Shaping a nanobody against the BRDT bromodomain

An exposed tryptophan, with its broad aromatic ring, marks this site on the bromodomain of bromodomain testis-specific protein (BRDT). The binder is a nanobody, and each new design adds substitutions to the current lead. All structures and effects described here are computed predictions, untested by experiment.

Target sequence: RLTNQLQYLQKVVLKDLWKHSFSWPFQRPVDAVKLQLPDYYTIIKNPMDLNTIKKRLENKYYAKASECIEDFNTMFSNCYLYNKPGDDIVLMAQALEKLFMQKLSQM

Starting nanobody: EVQLVESGGGVVQPGRSLRLSCAASGFTLSEYIMHWVRQAPGKGLEWIGNIQEDGTKYYNPSLKSLVTISRDDSTNTLYLQMNSLRAEDTAIYYCARLAPGAGMVSIFRAMDSWGKGTLVTVSS

A model of the two together, with the target as the first chain:
């Protein structure tokens, strides 16, 4: 069942994140084999990315907004868990998460 | 063999414009996300921007108004147009290819090919 909050997550939150200058690293799943990151799937048990969230919203996978919000938070947490504080990708995720929280507060 | 060769660097006066080229061989540019990166003297690497496979572009917000990235698929060449150059734009400029499937890891470590760089000196 699609709610007004799920429509907001799709049409406002995801759309604005996608346009953000730092969103491009989060727009597709990590391919740890191609990247030669043998420990990625050992450390990250629940991979998540913006395209997966986009497809889940388009296909009405979520029953309620909290499930979608959990996927966004998983995406950010995975980045912080795998990488080190101060890494370029962590700084980009923090900026993107700040925008996410700002848009979410307006829901 | 994958090869990236930057050119077009040199000494330019403040306020001028400059276009850098990156000639690619051994692969097709439009199949990869391509980046421009720079390193000012005594500084770390600074990401300038990229062009996606489909032509979509993302820029470092601090440089967005000063730079434009483009790609000519017929010549397999990547370009960086820089306008209103300032002394702080003095740097070695690199083009780099992002490894397929890169994301959510350190972006400079995710580059699988780098050019040797071309020096731009902005000086009166």
């Amino acid at each position: 069942r699609l709610t007004n909050q799920l429509q907001y997550l799709q049409k406002v939150v995801l759309k604005d994140l996608w346009k953000h200058s730092f969103s491009w690293p989060f727009q597709r799943p990590v391919d740890a084999v191609k990247l030669q990151l043998p420990d990625y799937y050992t450390i990250i048990k629940n991979p998540m990315d913006l395209n997966t969230i986009k497809k889940r919203l388009e296909n009405k996978y979520y029953a309620k907004a909290s499930e979608c919000i959990e996927d966004f938070n998983t995406m950010f947490s995975n980045c912080y868990l795998y990488n080190k504080p101060g890494d370029d990708i962590v700084l980009m995720a923090q900026a993107l998460e700040k925008l996410f929280m700002q848009k979410l507060s307006q829901m | 063999e994958v090869q990236l060769v930057e050119s077009g660097g040199g000494v330019v006066q403040p306020g001028r414009s400059l276009r850098l080229s990156c000639a690619a061989s051994g692969f097709t540019l439009s199949e990869y996300i391509m980046h421009w990166v720079r390193q000012a003297p005594g500084k770390g690497l600074e990401w300038i921007g990229n062009i996606q496979e489909d032509g979509t572009k993302y820029y470092n917000p601090s440089l967005k108004s000063l730079v434009t990235i483009s790609r000519d698929d017929s010549t397999n060449t990547l370009y960086l147009q820089m306008n209103s150059l300032r002394a702080e734009d003095t740097a070695i400029y690199y083009c780099a290819r992002l490894a397929p499937g890169a994301g959510m890891v350190s972006i400079f470590r995710a580059m699988d090919s780098w050019g040797k760089g071309t020096l731009v000196t902005v000086s009166s």

Numbering runs sequentially along each chain, without an antibody scheme. Initially, the nanobody's His35, Trp47, Tyr58 and Ile107 surround target Trp24, while its Glu53 forms a salt bridge with target Arg28. In CDR3, Gly101 makes a backbone hydrogen bond with target Asp31, and Met104 rests against target Phe26, Val30 and Asp49.

The first design introduces L98Q and P100K in CDR3, and the modelled interface is essentially unchanged. Before and after, position 98 only grazes target Trp24, and position 100 grazes target Lys34 and Leu35. Such marginal contacts may explain why polar side chains are tolerated. The starting nanobody remains the current lead.

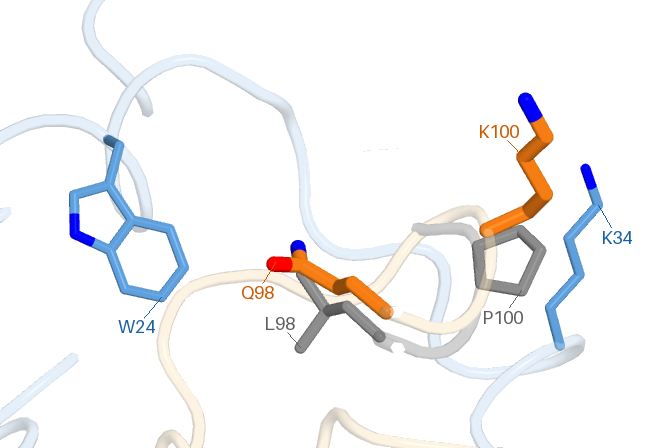
L98Q and P100K near target Trp24 and Lys34, with old side chains gray, new ones orange and target residues blue. Each close-up shows one of several predicted models, with close polar atoms joined by dashes; only those that persist from model to model count as bonds in the text.

With I33M in CDR1 and A99S in CDR3, the modelled interface improves. Binder Ile33 scarcely reaches target Arg28, whereas the longer, flexible methionine lies against target Trp24. Position 99 stays peripheral. The new packing is a plausible cause, although neither substitution is tested alone. Both are carried forward.

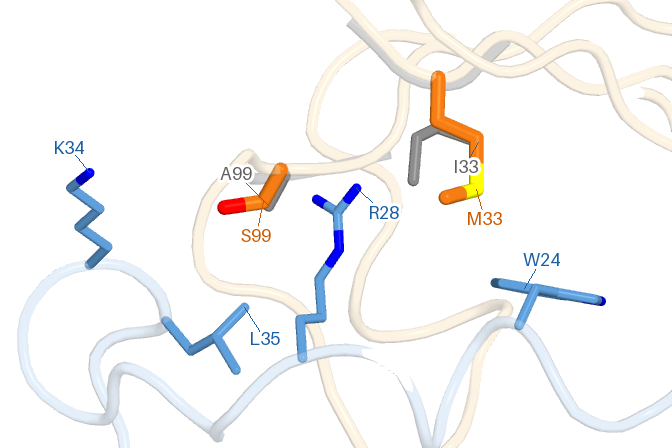
I33M and A99S with target Trp24, Arg28, Lys34 and Leu35.

Combining G101S, V105W and S106N in CDR3 is predicted to diminish binding sharply. Binder Ser101 loses glycine's backbone bond to target Asp31, and Asn106 loses serine's hydrogen bond to target Asp88. The bulky Trp105 meets target Leu37 and Tyr82 just as valine does, but neighbouring Met104 loses several contacts, suggesting a displaced loop. The design is dropped.

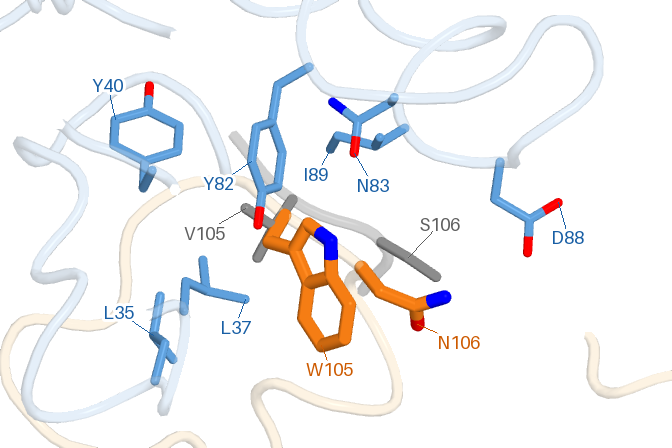
V105W and S106N among target residues including Leu37, Tyr82 and Asp88.

For G101Y with S106F, the predicted effect is strongly negative. The tyrosine lies against target Lys34 and Leu35, and the phenylalanine against target Asp87. However, the bond to target Asp31 disappears, as do those from binder positions 106 and 107 to target Asp88. Aromatic packing apparently cannot replace these polar contacts, and neither substitution is kept.

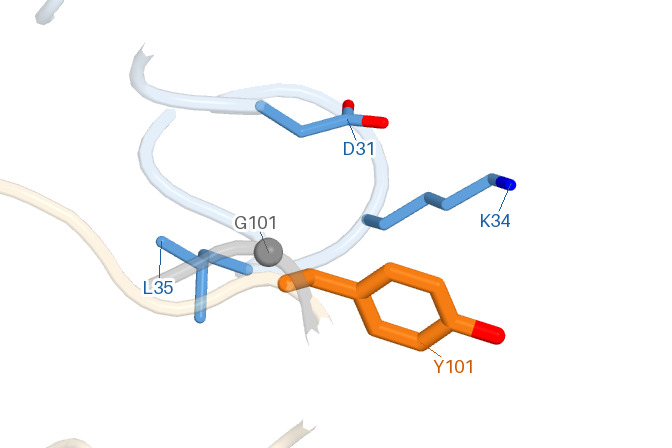
G101Y beside target Asp31, Lys34 and Leu35.

The next design carries M33I, Y58F and L98G, and the modelled interaction gets weaker. In the current lead, Met33 and Leu98 both press on target Trp24, which their replacements fail to do. In CDR2, Phe58 retains ring packing but lacks tyrosine's hydrogen bonds to target Gln27 and the Trp18 backbone. Any of these losses could contribute, and the current lead stands.

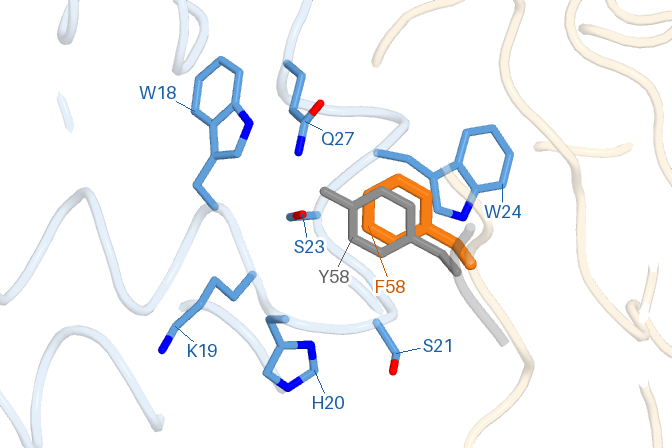
Y58F with target residues including Trp18, Ser21, Trp24 and Gln27.

In CDR3, G101R, A102W and V105L are jointly predicted to diminish binding substantially. Binder Arg101 trades glycine's bond to target Asp31 for one to the backbone of target Lys34, while Leu105 keeps valine's partners. Where alanine makes only light contact, Trp102 presses on target Trp24, Pro25 and Ile89 and bonds through its backbone to target Arg28, whose salt bridge with binder Glu53 is lost. The added bulk may disrupt more than it supplies, and none of the three is retained.

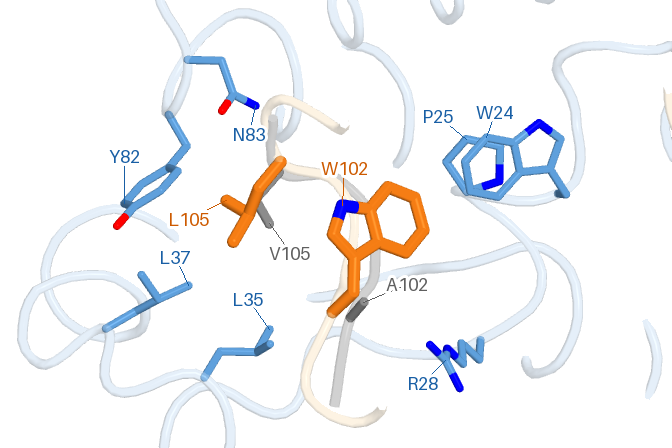
A102W and V105L among target residues including Trp24, Pro25, Arg28, Leu37 and Tyr82.

When H35M, P100W and G103I are made together, the modelled interface deteriorates. Binder Met35 preserves contact with target Trp24, and Trp100 gains packing there and on target Gln27 and Arg28. Unlike the lightly touching glycine, Ile103 presses into target Phe26, Val30 and Cys79. It seems to compete with binder Met104, which loses the first two of those partners. All three substitutions are discarded.

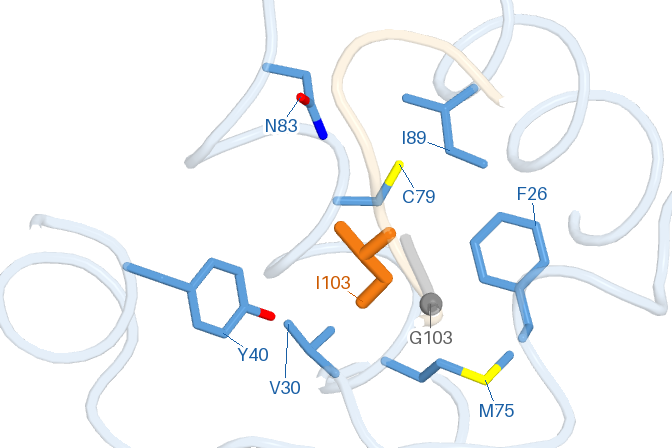
G103I near target Phe26, Val30 and Cys79, with the old binder overlaid on the new pose.

Q52L, Y58F and A102G together have a neutral predicted effect and are not adopted. Binder positions 52 and 102 remain at the fringe of the interface. Phe58 again forfeits tyrosine's hydrogen bonds but lies along target Lys19, His20, Ser21 and Trp24. The hydroxyl thus looks dispensable, at least in this combination.

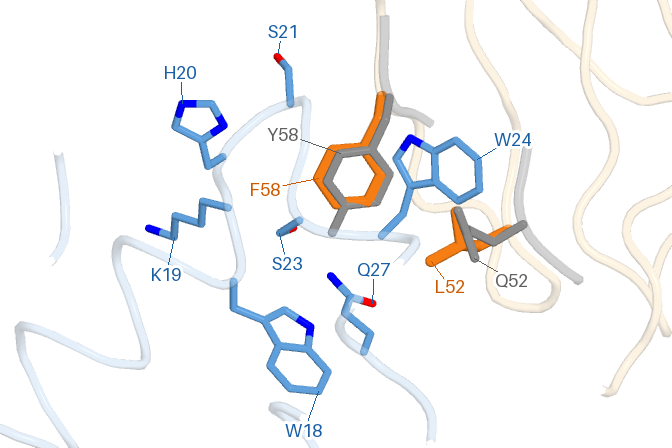
Q52L and Y58F with target residues including Lys19, Ser21, Trp24 and Gln27.

On its own, G101I makes the modelled interaction much weaker. Isoleucine touches target Asp31 and Lys34, but the backbone bond is gone, and binder Met104 loses its packing on target Phe26, Val30 and Asp49. Glycine probably permits a close approach or backbone shape that larger residues cannot manage, consistent with the serine, tyrosine and arginine designs. Gly101 stays.

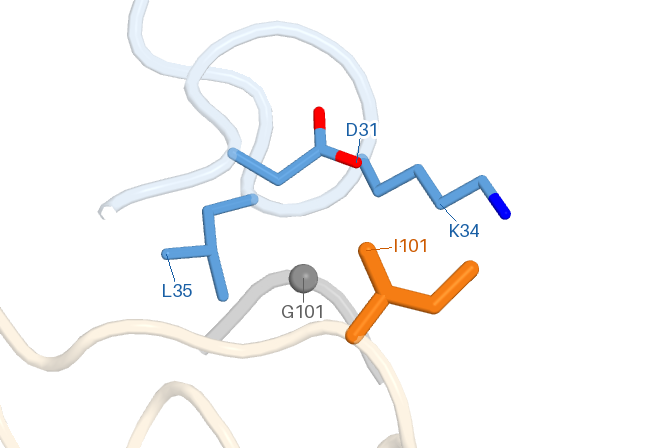
G101I beside target Asp31, Lys34 and Leu35.

The combination D54E, L98N and P100K is predicted to boost binding and becomes the current lead. The contacts do not explain why. Binder position 54, in CDR2, has no stable target partner either way, Asn98 touches target Trp24 less than leucine does, and Lys100 merely brushes target Lys34. Even Gly101's bond to target Asp31 lapses, so that bond alone is unlikely to account for glycine's value.

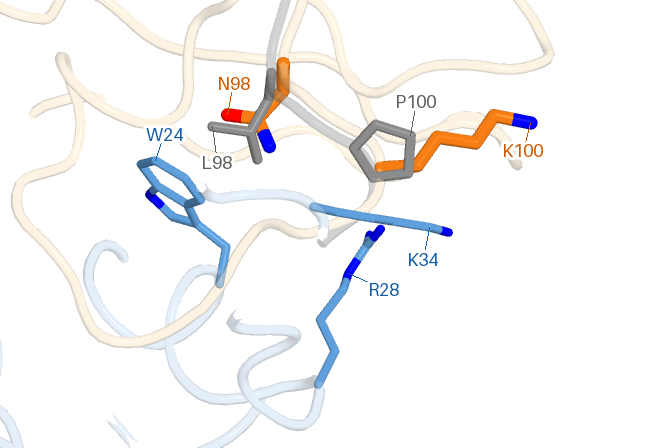
L98N and P100K with target Trp24, Arg28 and Lys34.

With E53D, Y58T and I107K, the modelled interface deteriorates severely, and the design is set aside. No reliable pose emerges, so only the old contacts offer clues. Shortening binder Glu53 may strain its salt bridge to target Arg28, threonine removes a ring from beside target Trp24, and lysine puts a charge where Ile107 meets target Trp24 and Met92.

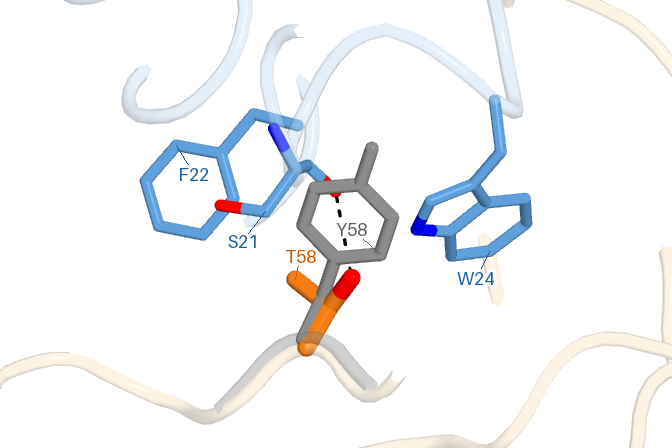
Y58T near target Ser21, Phe22 and Trp24, with the old binder overlaid on the new pose.

The single CDR3 substitution A110F has a negative predicted effect. Alanine barely reaches target Leu35, while phenylalanine settles against target Trp24, Pro25 and Leu35. Meanwhile, binder Glu53 loses its salt bridge to target Arg28. Accommodating the ring may cost more than its packing returns, and alanine is retained.

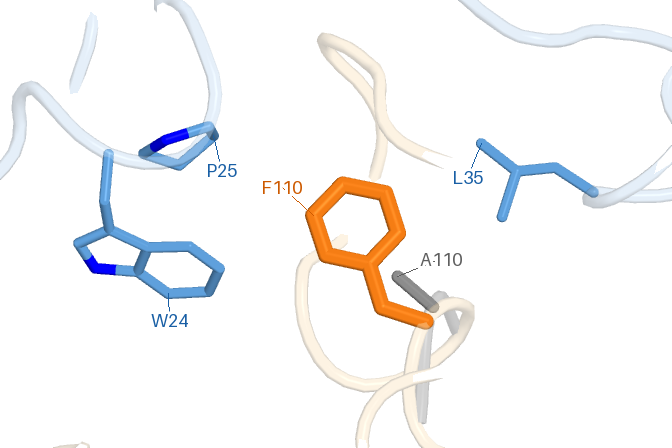
A110F with target Trp24, Pro25 and Leu35.

Pairing K57T with F108D leaves predicted binding about the same. Binder position 57, in CDR2, has no lasting target contact in either form, and position 108 gives up only a glancing one with target Asp88. Gains and losses elsewhere may cancel, as Gly101 regains its backbone bond while Val105 loses its packing. The current lead is unchanged.

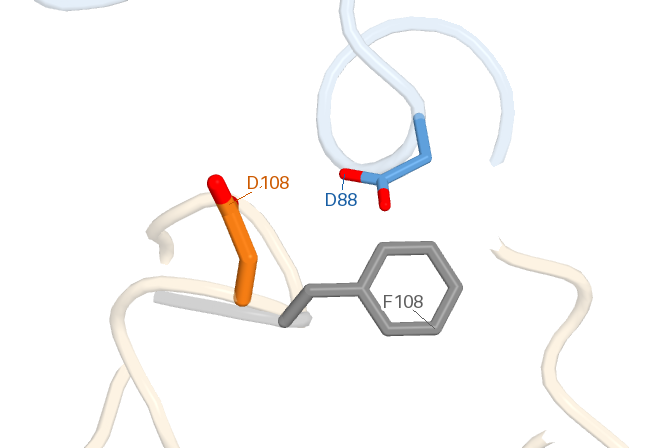
F108D beside target Asp88.

Q52W, E53Q and G101Q together are predicted to diminish binding greatly. The nanobody cannot be placed with confidence, so its new contacts are unknown. The design adds bulk at a marginal CDR2 position, removes the charge that pairs with target Arg28 and replaces the sensitive glycine. These possible causes cannot be separated, and nothing is kept.

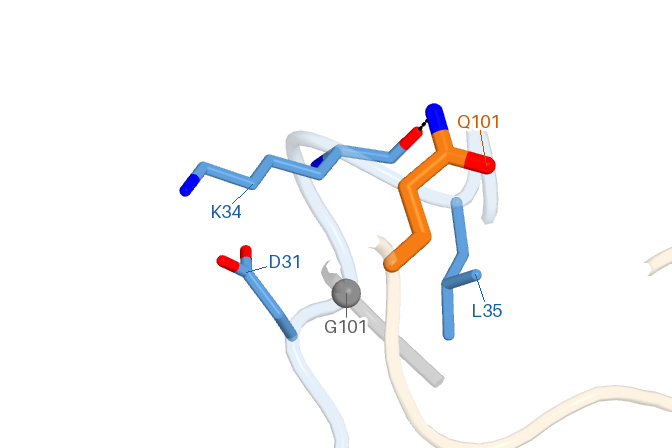
G101Q with target Asp31, Lys34 and Leu35.

After N98L, A102G and M104P, the modelled interaction gets slightly weaker. Binder Leu98 restores packing on target Trp24, and position 102 keeps its light contacts. Pro104 retains methionine's contacts with target Phe26 and Val30 and the backbone bond to target Asn83, but no longer reaches target Asp49. That partial mimicry may explain the small penalty. The current lead holds.

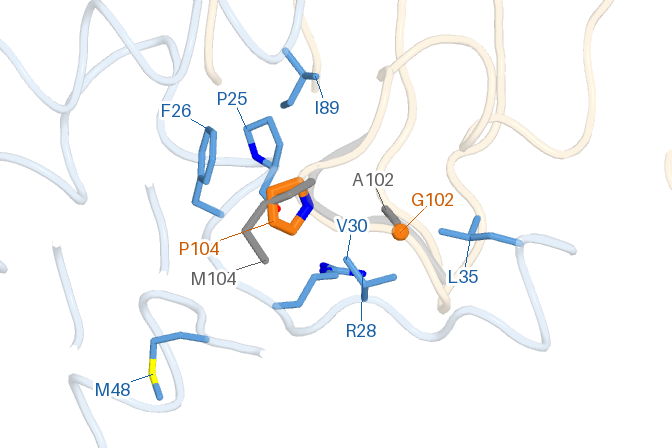
M104P and A102G among target residues including Phe26, Arg28 and Val30.

For A102G alone, the predicted effect is slightly positive, and the substitution is kept. Like alanine, glycine only skims target Arg28, Pro29 and Leu35, but neighbouring Gly101 recovers its backbone bond to target Asp31. Added flexibility may help the loop settle.

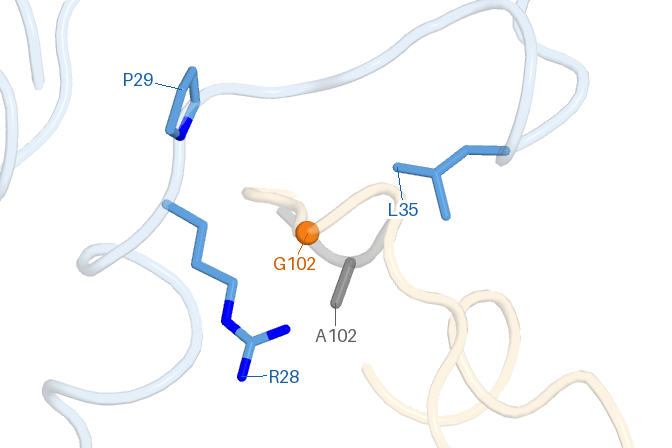
A102G with target Arg28, Pro29 and Leu35.

This design is the best overall, carrying I33M, D54E, L98N, A99S, P100K and A102G. Its modelled interface is much improved over the start and is predicted with confidence.

Final nanobody: EVQLVESGGGVVQPGRSLRLSCAASGFTLSEYMMHWVRQAPGKGLEWIGNIQEEGTKYYNPSLKSLVTISRDDSTNTLYLQMNSLRAEDTAIYYCARNSKGGGMVSIFRAMDSWGKGTLVTVSS

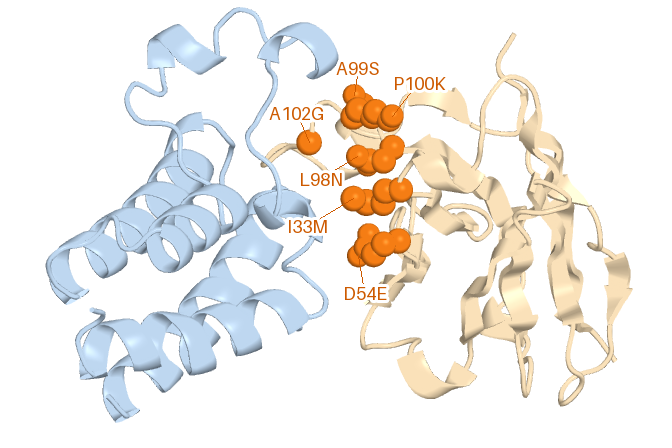
The final complex, with the target pale blue, the binder pale orange and side chains that differ from the start as orange spheres.

The predictions favor a binder that encloses target Trp24 with aromatic and hydrophobic side chains, here Met33, His35, Trp47, Tyr58 and Ile107, and offers an acidic Glu53 to target Arg28. In CDR3, they favor nonpolar Met104 against target Phe26 and Val30, compact Val105 against target Leu37 and Tyr82, and a small hydrogen-bonding Ser106 facing target Asp88. The clearest preference is glycine at binder position 101, with a milder one at 102. They discourage extra bulk at binder positions 101 and 110 and, on less direct evidence from combined substitutions, bulk at 102, 103 and 106 or a charge at 107. On this target, added packing tends to fare poorly when it displaces existing contacts.